# Mutating an antibody Fv against the Rieske subunit of cytochrome b-c1

The target is the mitochondrial Rieske subunit of the cytochrome b-c1 complex from leotiomyceta.

Target sequence: MSASADVLAQAKVEVDLSAIPEGKNVIIKWRGKPVFIRHRTESEIQEAEDTKWEALRDPQPDSDRVQKPDWLIMLGVCTHLGCVPIGEAGDFGGWFCPCHGSHYDISGRIRKGPAPLNLEIPAYDFPEEGKVVIG

Starting Fv, numbered sequentially along each chain: VH: QVQLVQSGAEVKKPGASVKVSCKASGYDFTSYFMHWVRQAPGQGLEWMGRIYRDDDAKKYAPRLQDRVTMTRDTSTSTVYMELSSLRSEDTAVYYCARRKGRGDPGLAYWGQGTTVTVSS VL: DVVMTQSPLSLPVTLGQPASISCKSSQSLQDRNGRNYFNWFQQRPGQSPRRLIYEISKRDSGVPDRFSGSGSGTDFTLKISRVEAEDVGVYYCMQSLLSPYTFGQGTRLEIK

Here is the predicted structure of the unmutated complex.
């Protein structure tokens, strides 16, 4: 841990991924903000990889957004004005922000509405099989 | 042209391990999942798992996950499937397979199959 | 696991006559975007499986138009309008929506 390790240690959360079945969203709290964790299905992973990301508003391949294709981990904070998007909603198989109608895809990329950027990917690591540490 | 060429037949005793290879050509090897499917004699098809760009992007069928390991070597465009603690029930033809490309929902390309015989 | 159930398991057919194979899934194979992750495969004697149909009804390249797929929800059908000698083999349905991918038990098509 670094020189500010006590602060960083307080800002970390460990999640047991073995309790999250394929196709399920889980929301946890981290640094006072919601974090979305999705165990993506095989079809969702394929959709994320198949998206022509180069033409999107905030271009980013899925491979830059996940460390493991099965696990999408992102801040649940809409990049418009900070509302919490709703999972399994919207026109793109991902998340929908009800405040002003932003639609995010299954990689958390902005596809429609006023939000300017993709949902943020926090720092995280997989210390061992079935666990993730966010922060 | 996509081609998947597998290693030759194997005869093993119970309790041993077998490692089957699948060499890919004709595409960007790092862009697609490689799946493994097996078929016992006179029986149907059983999906064993898949591996992606790196060794950490693996998923195995729950029935086999304690015994199966999939790896790959990008320098030779080869995927490996290793099955340990072999039993007579593991006698089968083992196939590698992948989807055709972006937007394809299934397994379009198949290797020729590798026969593994487990006998005492 | 998604269970795929085929019927019949054995299908003797007279050359030139139609054939029909049914497959039923234990749950919908449609994702939230409306895509269907249902496939048909043919395995001729001594050969690897060959995909015939994807997304319920779309023929793979090089598949003759006498093969057609239909269905919705959890009920799916493969039809061969006029069976030819080369159609002998085992036919499998498969779902690719969720892991593990699962196959039907197979339908053995034979010429009477």
């Amino acid at each position: 841990m670094s020189a500010s390790a006590d602060v960083l240690a307080q800002a970390k959360v460990e999640v047991d991924l073995s309790a999250i079945p394929e196709g399920k969203n889980v929301i946890i709290k981290w640094r006072g903000k919601p974090v979305f964790i999705r165990h993506r299905t095989e079809s969702e992973i394929q959709e994320a990889e198949d998206t022509k990301w180069e033409a999107l508003r905030d271009p980013q391949p899925d491979s830059d957004r996940v460390q493991k294709p099965d696990w999408l981990i992102m801040l649940g904070v809409c990049t418009h004005l900070g509302c919490v998007p709703i999972g399994e909603a919207g026109d793109f198989g991902g998340w929908f922000c009800p405040c002003h109608g932003s639609h995010y895809d299954i990689s958390g990329r902005i596809r429609k509405g006023p939000a300017p950027l993709n949902l943020e990917i926090p720092a995280y690591d997989f210390p061992e099989e079935g666990k993730v540490v966010i922060g | 042209q996509v081609q998947l060429v597998q290693s030759g037949a194997e005869v093993k005793k119970p309790g041993a391990s077998v490692k089957v290879s699948c060499k890919a050509s004709g595409y960007d090897f790092t862009s697609y999942f490689m799946h493994w499917v097996r078929q016992a004699p006179g029986q149907g098809l059983e999906w064993m798992g898949r591996i992606y760009r790196d060794d950490d992007a693996k998923k195995y069928a729950p029935r086999l996950q304690d015994r199966v390991t999939m790896t790959r070597d990008t320098s030779t465009s080869t995927v490996y499937m290793e099955l340990s603690s072999l039993r007579s029930e593991d006698t089968a033809v083992y196939y590698c397979a992948r989807r055709k490309g972006r937007g394809d929902p299934g397994l379009a390309y198949w290797g020729q199959g590798t026969t593994v015989t487990v006998s005492s | 696991d998604v269970v795929m159930t085929q019927s019949p398991l054995s299908l003797p057919v007279t050359l030139g006559q139609p054939a029909s194979i049914s497959c039923k899934s234990s749950q919908s194979l449609q994702d939230r975007n409306g895509r269907n992750y249902f496939n048909w495969f043919q395995q001729r004697p001594g050969q690897s499986p060959r995909r015939l149909i994807y997304e319920i009804s779309k023929r793979d390249s090089g598949v003759p138009d006498r093969f057609s797929g239909s269905g919705s929800g959890t009920d799916f059908t493969l039809k061969i309008s006029r069976v030819e000698a080369e159609d002998v083999g085992v036919y499998y349905c498969m779902q690719s929506l969720l892991s593990p991918y699962t196959f039907g038990q197979g339908t053995r098509l034979e010429i009477k």

All structures and binding outcomes here come from computation, not from experiment.

## Light R32T

Light Arg32 in CDR-L1 forms a salt bridge with target Glu44, touches Glu88, hydrogen-bonds to the Gly93 backbone and lies near Arg38. What does threonine do in its place?

It is predicted to improve binding, and this mutant becomes the baseline. Threonine retains only the contact with target Glu88. Relief from repulsion by target Arg38 probably outweighs the lost bonds.

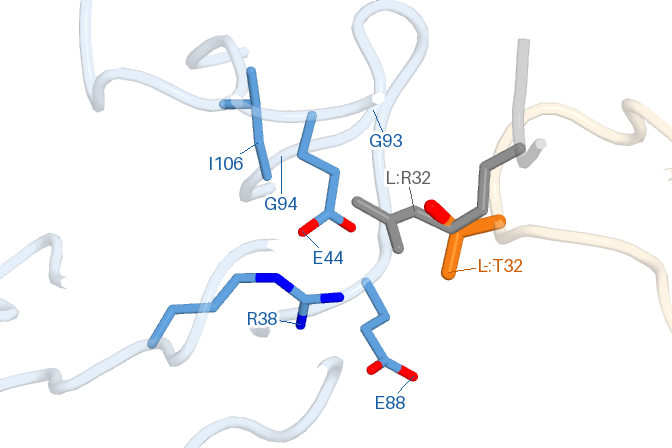
Light R32T, with the old side chain gray, the new one orange, and target residues including Arg38, Glu44, Glu88 and Gly93 blue. Here and below, any dashes link polar atoms that lie close in one sampled model; the description keeps to bonds found in a majority of the models.

## Heavy S31T, F33M and R53G, light Y101L

Heavy Ser31 grazes target Gln46, heavy Phe33 rests against target Glu42, Ile45 and Gln46, heavy Arg53 pairs with target Glu49, and light Tyr101 hydrogen-bonds to target Glu42. What if they become threonine, methionine, glycine and leucine?

The predicted loss is large, and the baseline stays. Threonine still grazes target Gln46 and methionine reaches Glu42 and Ile45, but glycine and leucine make no lasting contact. The missing bonds to acidic residues may matter, though no single mutation can be blamed.

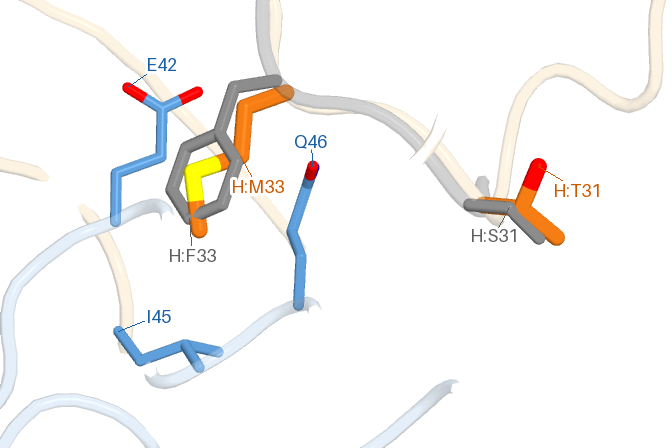
Heavy F33M and S31T beside target Glu42, Ile45 and Gln46.

## Heavy F33V and R53P, light Q30V and N33L

Light Asn33 hydrogen-bonds to target Glu47 and the Gly93 backbone, while light Gln30 has no stable partner. What if they become leucine and valine, as valine replaces the packed heavy Phe33 and proline the salt-bridged heavy Arg53?

The combination is predicted to impair binding severely and is dropped. Heavy Val33 only brushes target Glu49, light Leu33 lies against target Gly93, and the other new residues hold no contact. The Fv shifts, trading some salt bridges for others, perhaps because its heavy chain loses support.

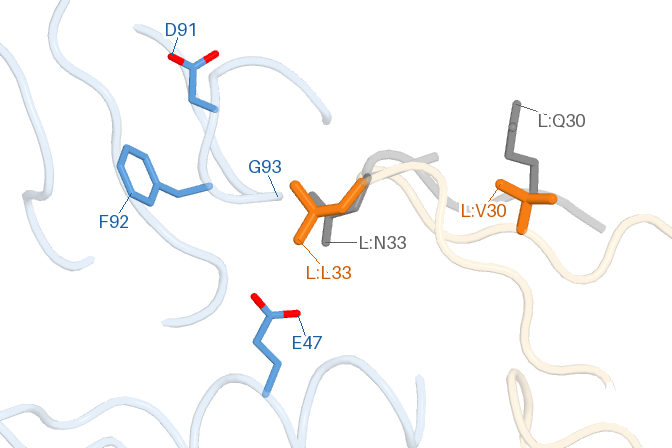
Light N33L and Q30V with target Glu47, Asp91, Phe92 and Gly93.

## Light L98H

Light Leu98 in CDR-L3 leans on target Glu22. How does histidine compare?

It brings a predicted loss, so leucine stays. Histidine does not settle against the target, and both the backbone hydrogen bond from light Ser99 to target Glu22 and the bridge from heavy Arg50 to target Asp70 disappear. Leucine may help position this edge of the interface.

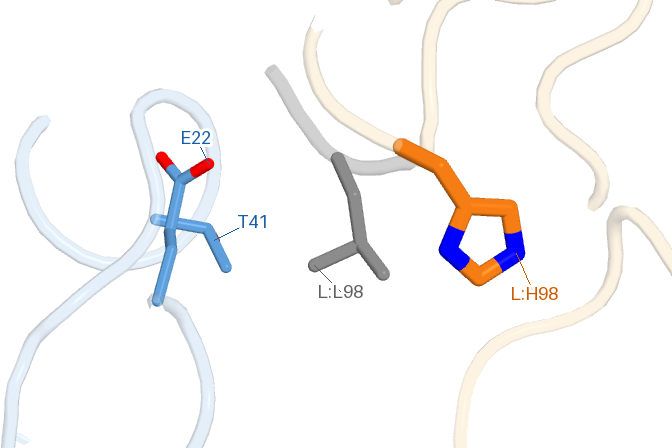
Light L98H near target Glu22 and Thr41.

## Light N33L

What happens when light Asn33, with its hydrogen bonds to target Glu47 and Gly93, becomes leucine on its own?

The result is a predicted gain and a new baseline. Leucine nestles against target Phe92 and Gly93, and this hydrophobic contact plausibly repays the lost bonds. The earlier loss in combination therefore seems to depend on the accompanying mutations.

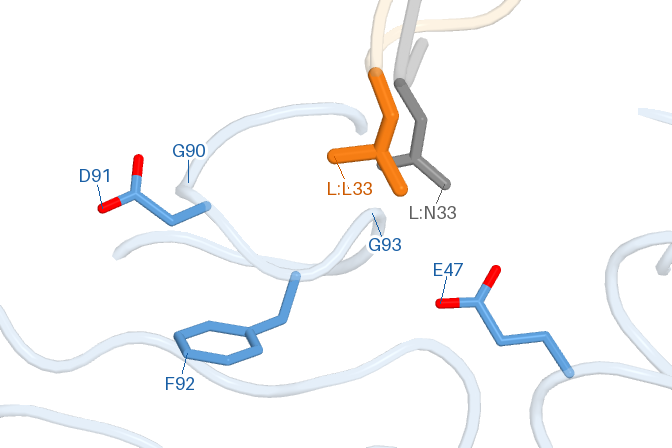
Light N33L with target Glu47, Phe92 and Gly93.

## Light S96N

Light Ser96 in CDR-L3 has no regular contact with the target. Does asparagine make a difference?

Predicted binding is essentially unchanged, and the baseline stands. Asparagine finds no partner either, and contacts gained and lost elsewhere appear to balance.

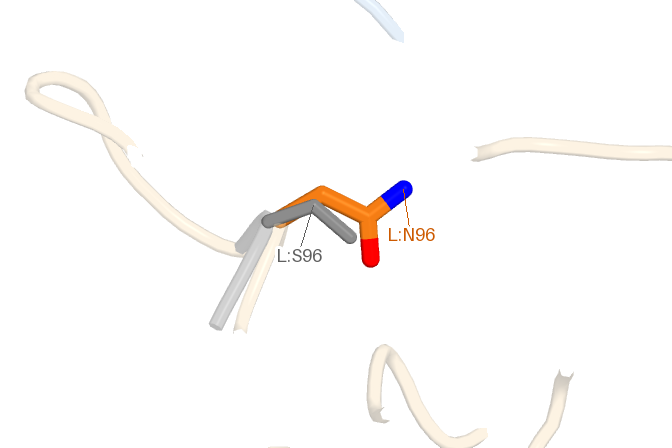
Light S96N, with no target residue close enough to draw.

## Heavy R102K

Heavy Arg102 in CDR-H3 lies along target Glu47 and Asp50. How does lysine fare there?

The mutant is predicted to bind about as well and is not adopted. Lysine only skims target Asp50, suggesting that close packing here matters little, at least while the positive charge remains.

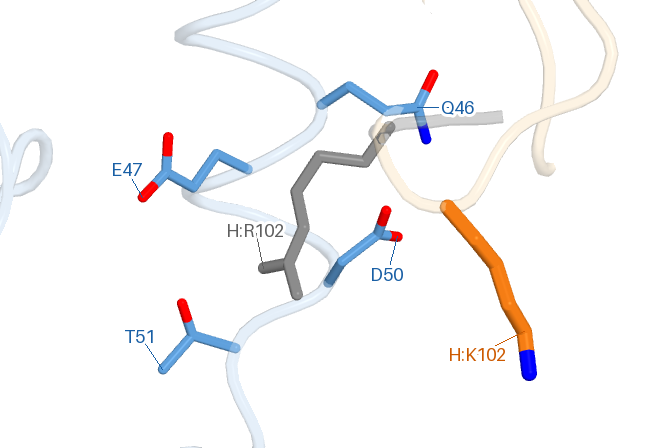
Heavy R102K near target Gln46, Glu47, Asp50 and Thr51.

## Heavy F33V

The ring of heavy Phe33 in CDR-H1 covers target Glu42, Ile45 and Gln46. What does valine do as the sole mutation?

It causes a large predicted loss, leaving the baseline in place. Valine makes no lasting contact, the Fv shifts, and heavy His35 loses its hydrogen bond to target Glu42. With these neighbours, the ring's bulk probably helps seat the target helix.

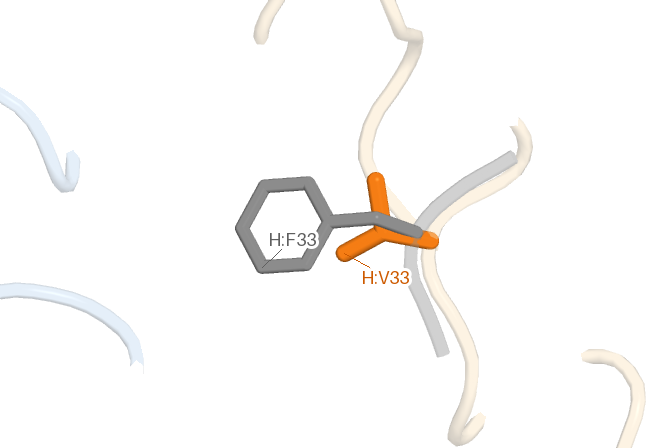
Heavy F33V, with the old binder laid onto the new pose and no target residue close enough to draw.

## Heavy F33V and Y52R, light Y37L and S96N

Heavy Phe33 sits on the target helix, heavy Tyr52 in CDR-H2 hydrogen-bonds to target Gln46 and Glu49, light Tyr37 touches target Ser43, and light Ser96 has no partner. What follows when they become valine, arginine, leucine and asparagine?

Together they are predicted to improve binding, and all four enter the baseline. Heavy Arg52 forms salt bridges with target Glu42 and Glu49 and touches Pro69, while heavy Val33 meets target Glu42. Light Leu37 scarcely reaches target Ser43, and light Asn96 remains out of contact.

Since heavy F33V alone is unfavorable, its effect depends on context. The new arginine's pairing with the acidic helix is a plausible compensation, but no mutant isolates it.

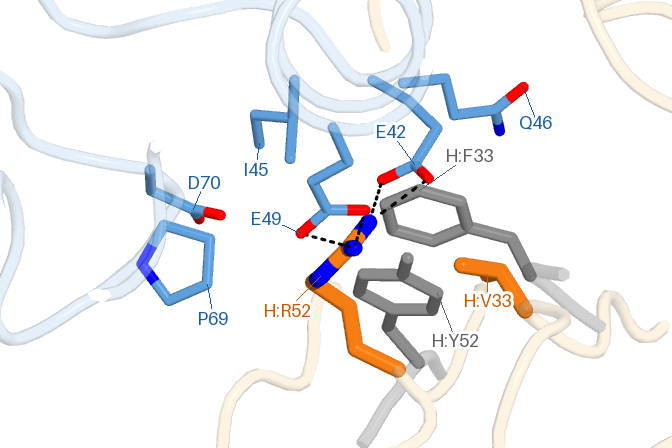
Heavy Y52R and F33V with target Glu42, Ile45, Gln46, Glu49 and Pro69.

## Heavy R50T

Heavy Arg50 in CDR-H2 makes salt bridges with target Glu42 and Asp70. What is the effect of threonine?

A predicted loss follows, and arginine is kept. The short, neutral side chain reaches neither acid, and heavy Val33, Arg52 and Lys59 also lose contacts. The arginine likely steadies its neighbours as well as supplying charge.

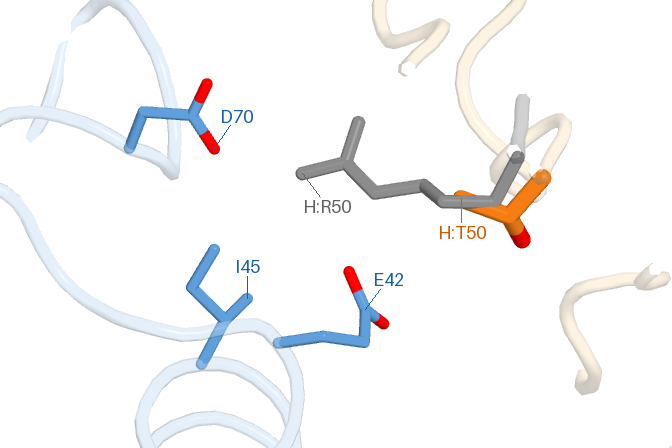
Heavy R50T with target Glu42, Ile45 and Asp70.

## Heavy G103L

Heavy Gly103 in CDR-H3 hydrogen-bonds through its backbone to target Asp50. What comes of adding a leucine side chain?

This is predicted to impair binding, so glycine remains. The backbone bond gives way to glancing contact with target Glu47 and Asp50, and light Arg35 loses its bridge to target Glu47. The added bulk may keep the loop from approaching closely.

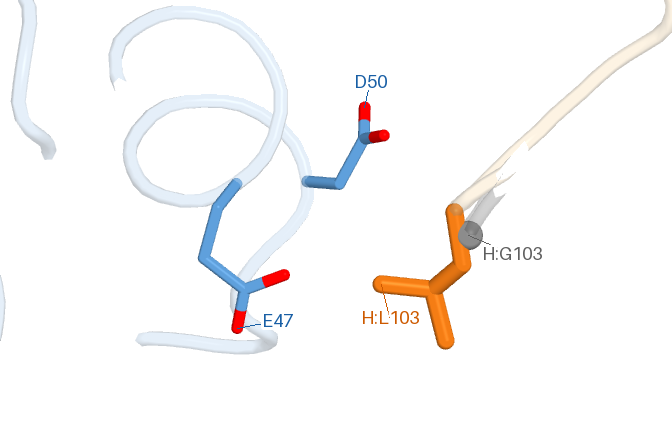
Heavy G103L beside target Glu47 and Asp50.

## Light Y101F

Light Tyr101 in CDR-L3 now only brushes target Glu42. What if phenylalanine takes its place?

The prediction hardly moves, and tyrosine stays. The new ring rests on target Glu42, while heavy Val33 loses its contact there. The hydroxyl appears dispensable in this baseline.

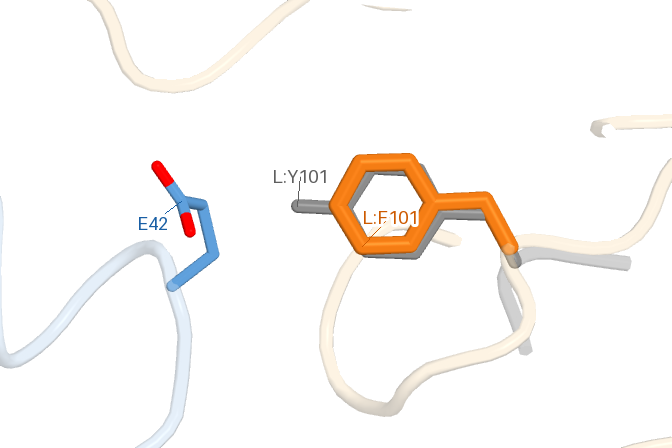
Light Y101F next to target Glu42.

## Light D31H

Light Asp31 in CDR-L1 holds no persistent target contact in the baseline. How does histidine affect things?

It gives a predicted loss and is discarded. Histidine reaches target Glu44, but light Thr32 loses a hydrogen bond to the target Gly93 backbone, and heavy Arg52 and Pro105 lose packing. Aspartate may help indirectly by shaping the loop.

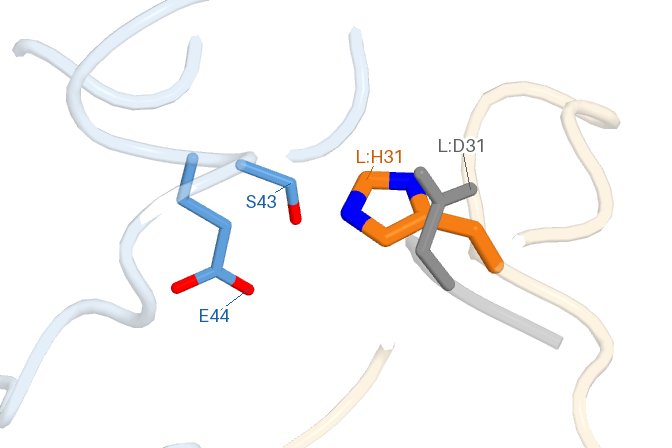
Light D31H near target Ser43 and Glu44.

## Light L98D

Light Leu98 still lies against target Glu22. What does aspartate do here?

The mutation is predicted to impair binding and is not carried forward. It puts a negative charge beside target Glu22, probably replacing useful packing with repulsion.

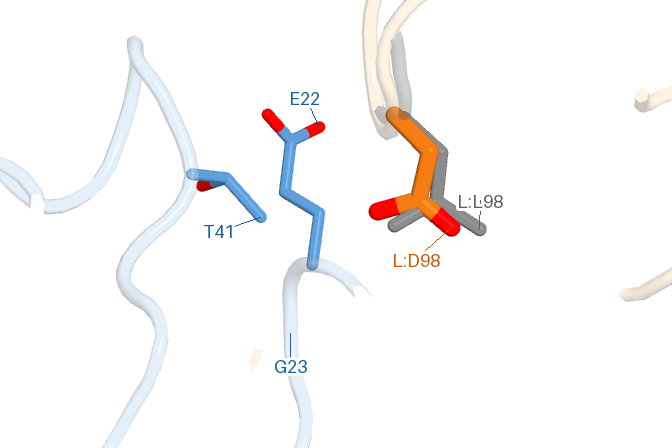
Light L98D with target Glu22, Gly23 and Thr41.

## Heavy A57L

Heavy Ala57 in CDR-H2 currently has no firm contact with the target. Does the longer leucine change anything?

Predicted binding stays level, and the baseline is retained. Leucine reaches target Asp70, but a nonpolar group against an acidic side chain may offer little.

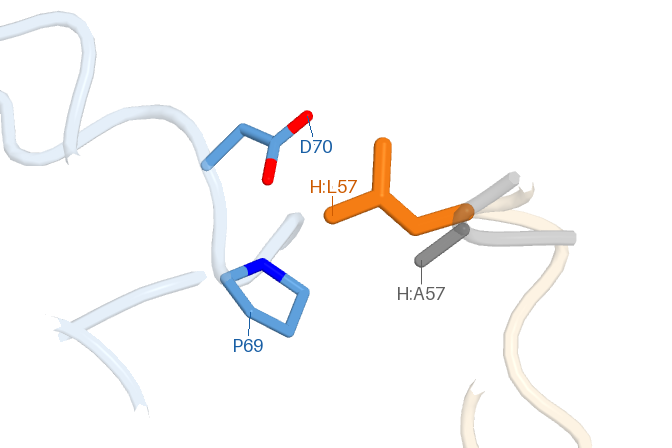
Heavy A57L near target Pro69 and Asp70.

## The resulting design

The best design carries heavy F33V and Y52R with light R32T, N33L, Y37L and S96N. It shows a large predicted gain over the start, and its interface is modelled with confidence.

Final Fv: VH: QVQLVQSGAEVKKPGASVKVSCKASGYDFTSYVMHWVRQAPGQGLEWMGRIRRDDDAKKYAPRLQDRVTMTRDTSTSTVYMELSSLRSEDTAVYYCARRKGRGDPGLAYWGQGTTVTVSS VL: DVVMTQSPLSLPVTLGQPASISCKSSQSLQDTLGRNLFNWFQQRPGQSPRRLIYEISKRDSGVPDRFSGSGSGTDFTLKISRVEAEDVGVYYCMQNLLSPYTFGQGTRLEIK

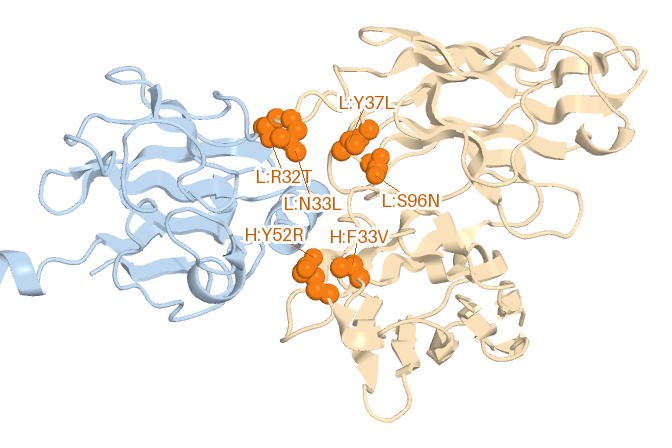
The whole final complex, with the target pale blue, the binder pale orange, and side chains that differ from the start as orange spheres.

## What does this target want from a binder?

The predictions favor long, positive side chains facing this acidic surface. Heavy Arg50, Arg52 and Lys59 engage the patch of target Glu22, Glu42, Glu49 and Asp70. Heavy Arg99 pairs with target Asp50, and light Arg35 with target Glu47. Light position 32 is an exception: near target Arg38, neutral threonine is preferred to arginine.

They also favor leucine at light 33, against target Phe92 and Gly93, and at light 98, against target Glu22. Glycine suits heavy 103, whose backbone bonds to target Asp50.

The predictions argue against threonine at heavy 50, bulk at heavy 103, histidine at light 31, and histidine or aspartate at light 98. Shrinking heavy Phe33 to valine alone is strongly disfavored; that mutation is part of a predicted gain only in the combination that includes heavy Y52R.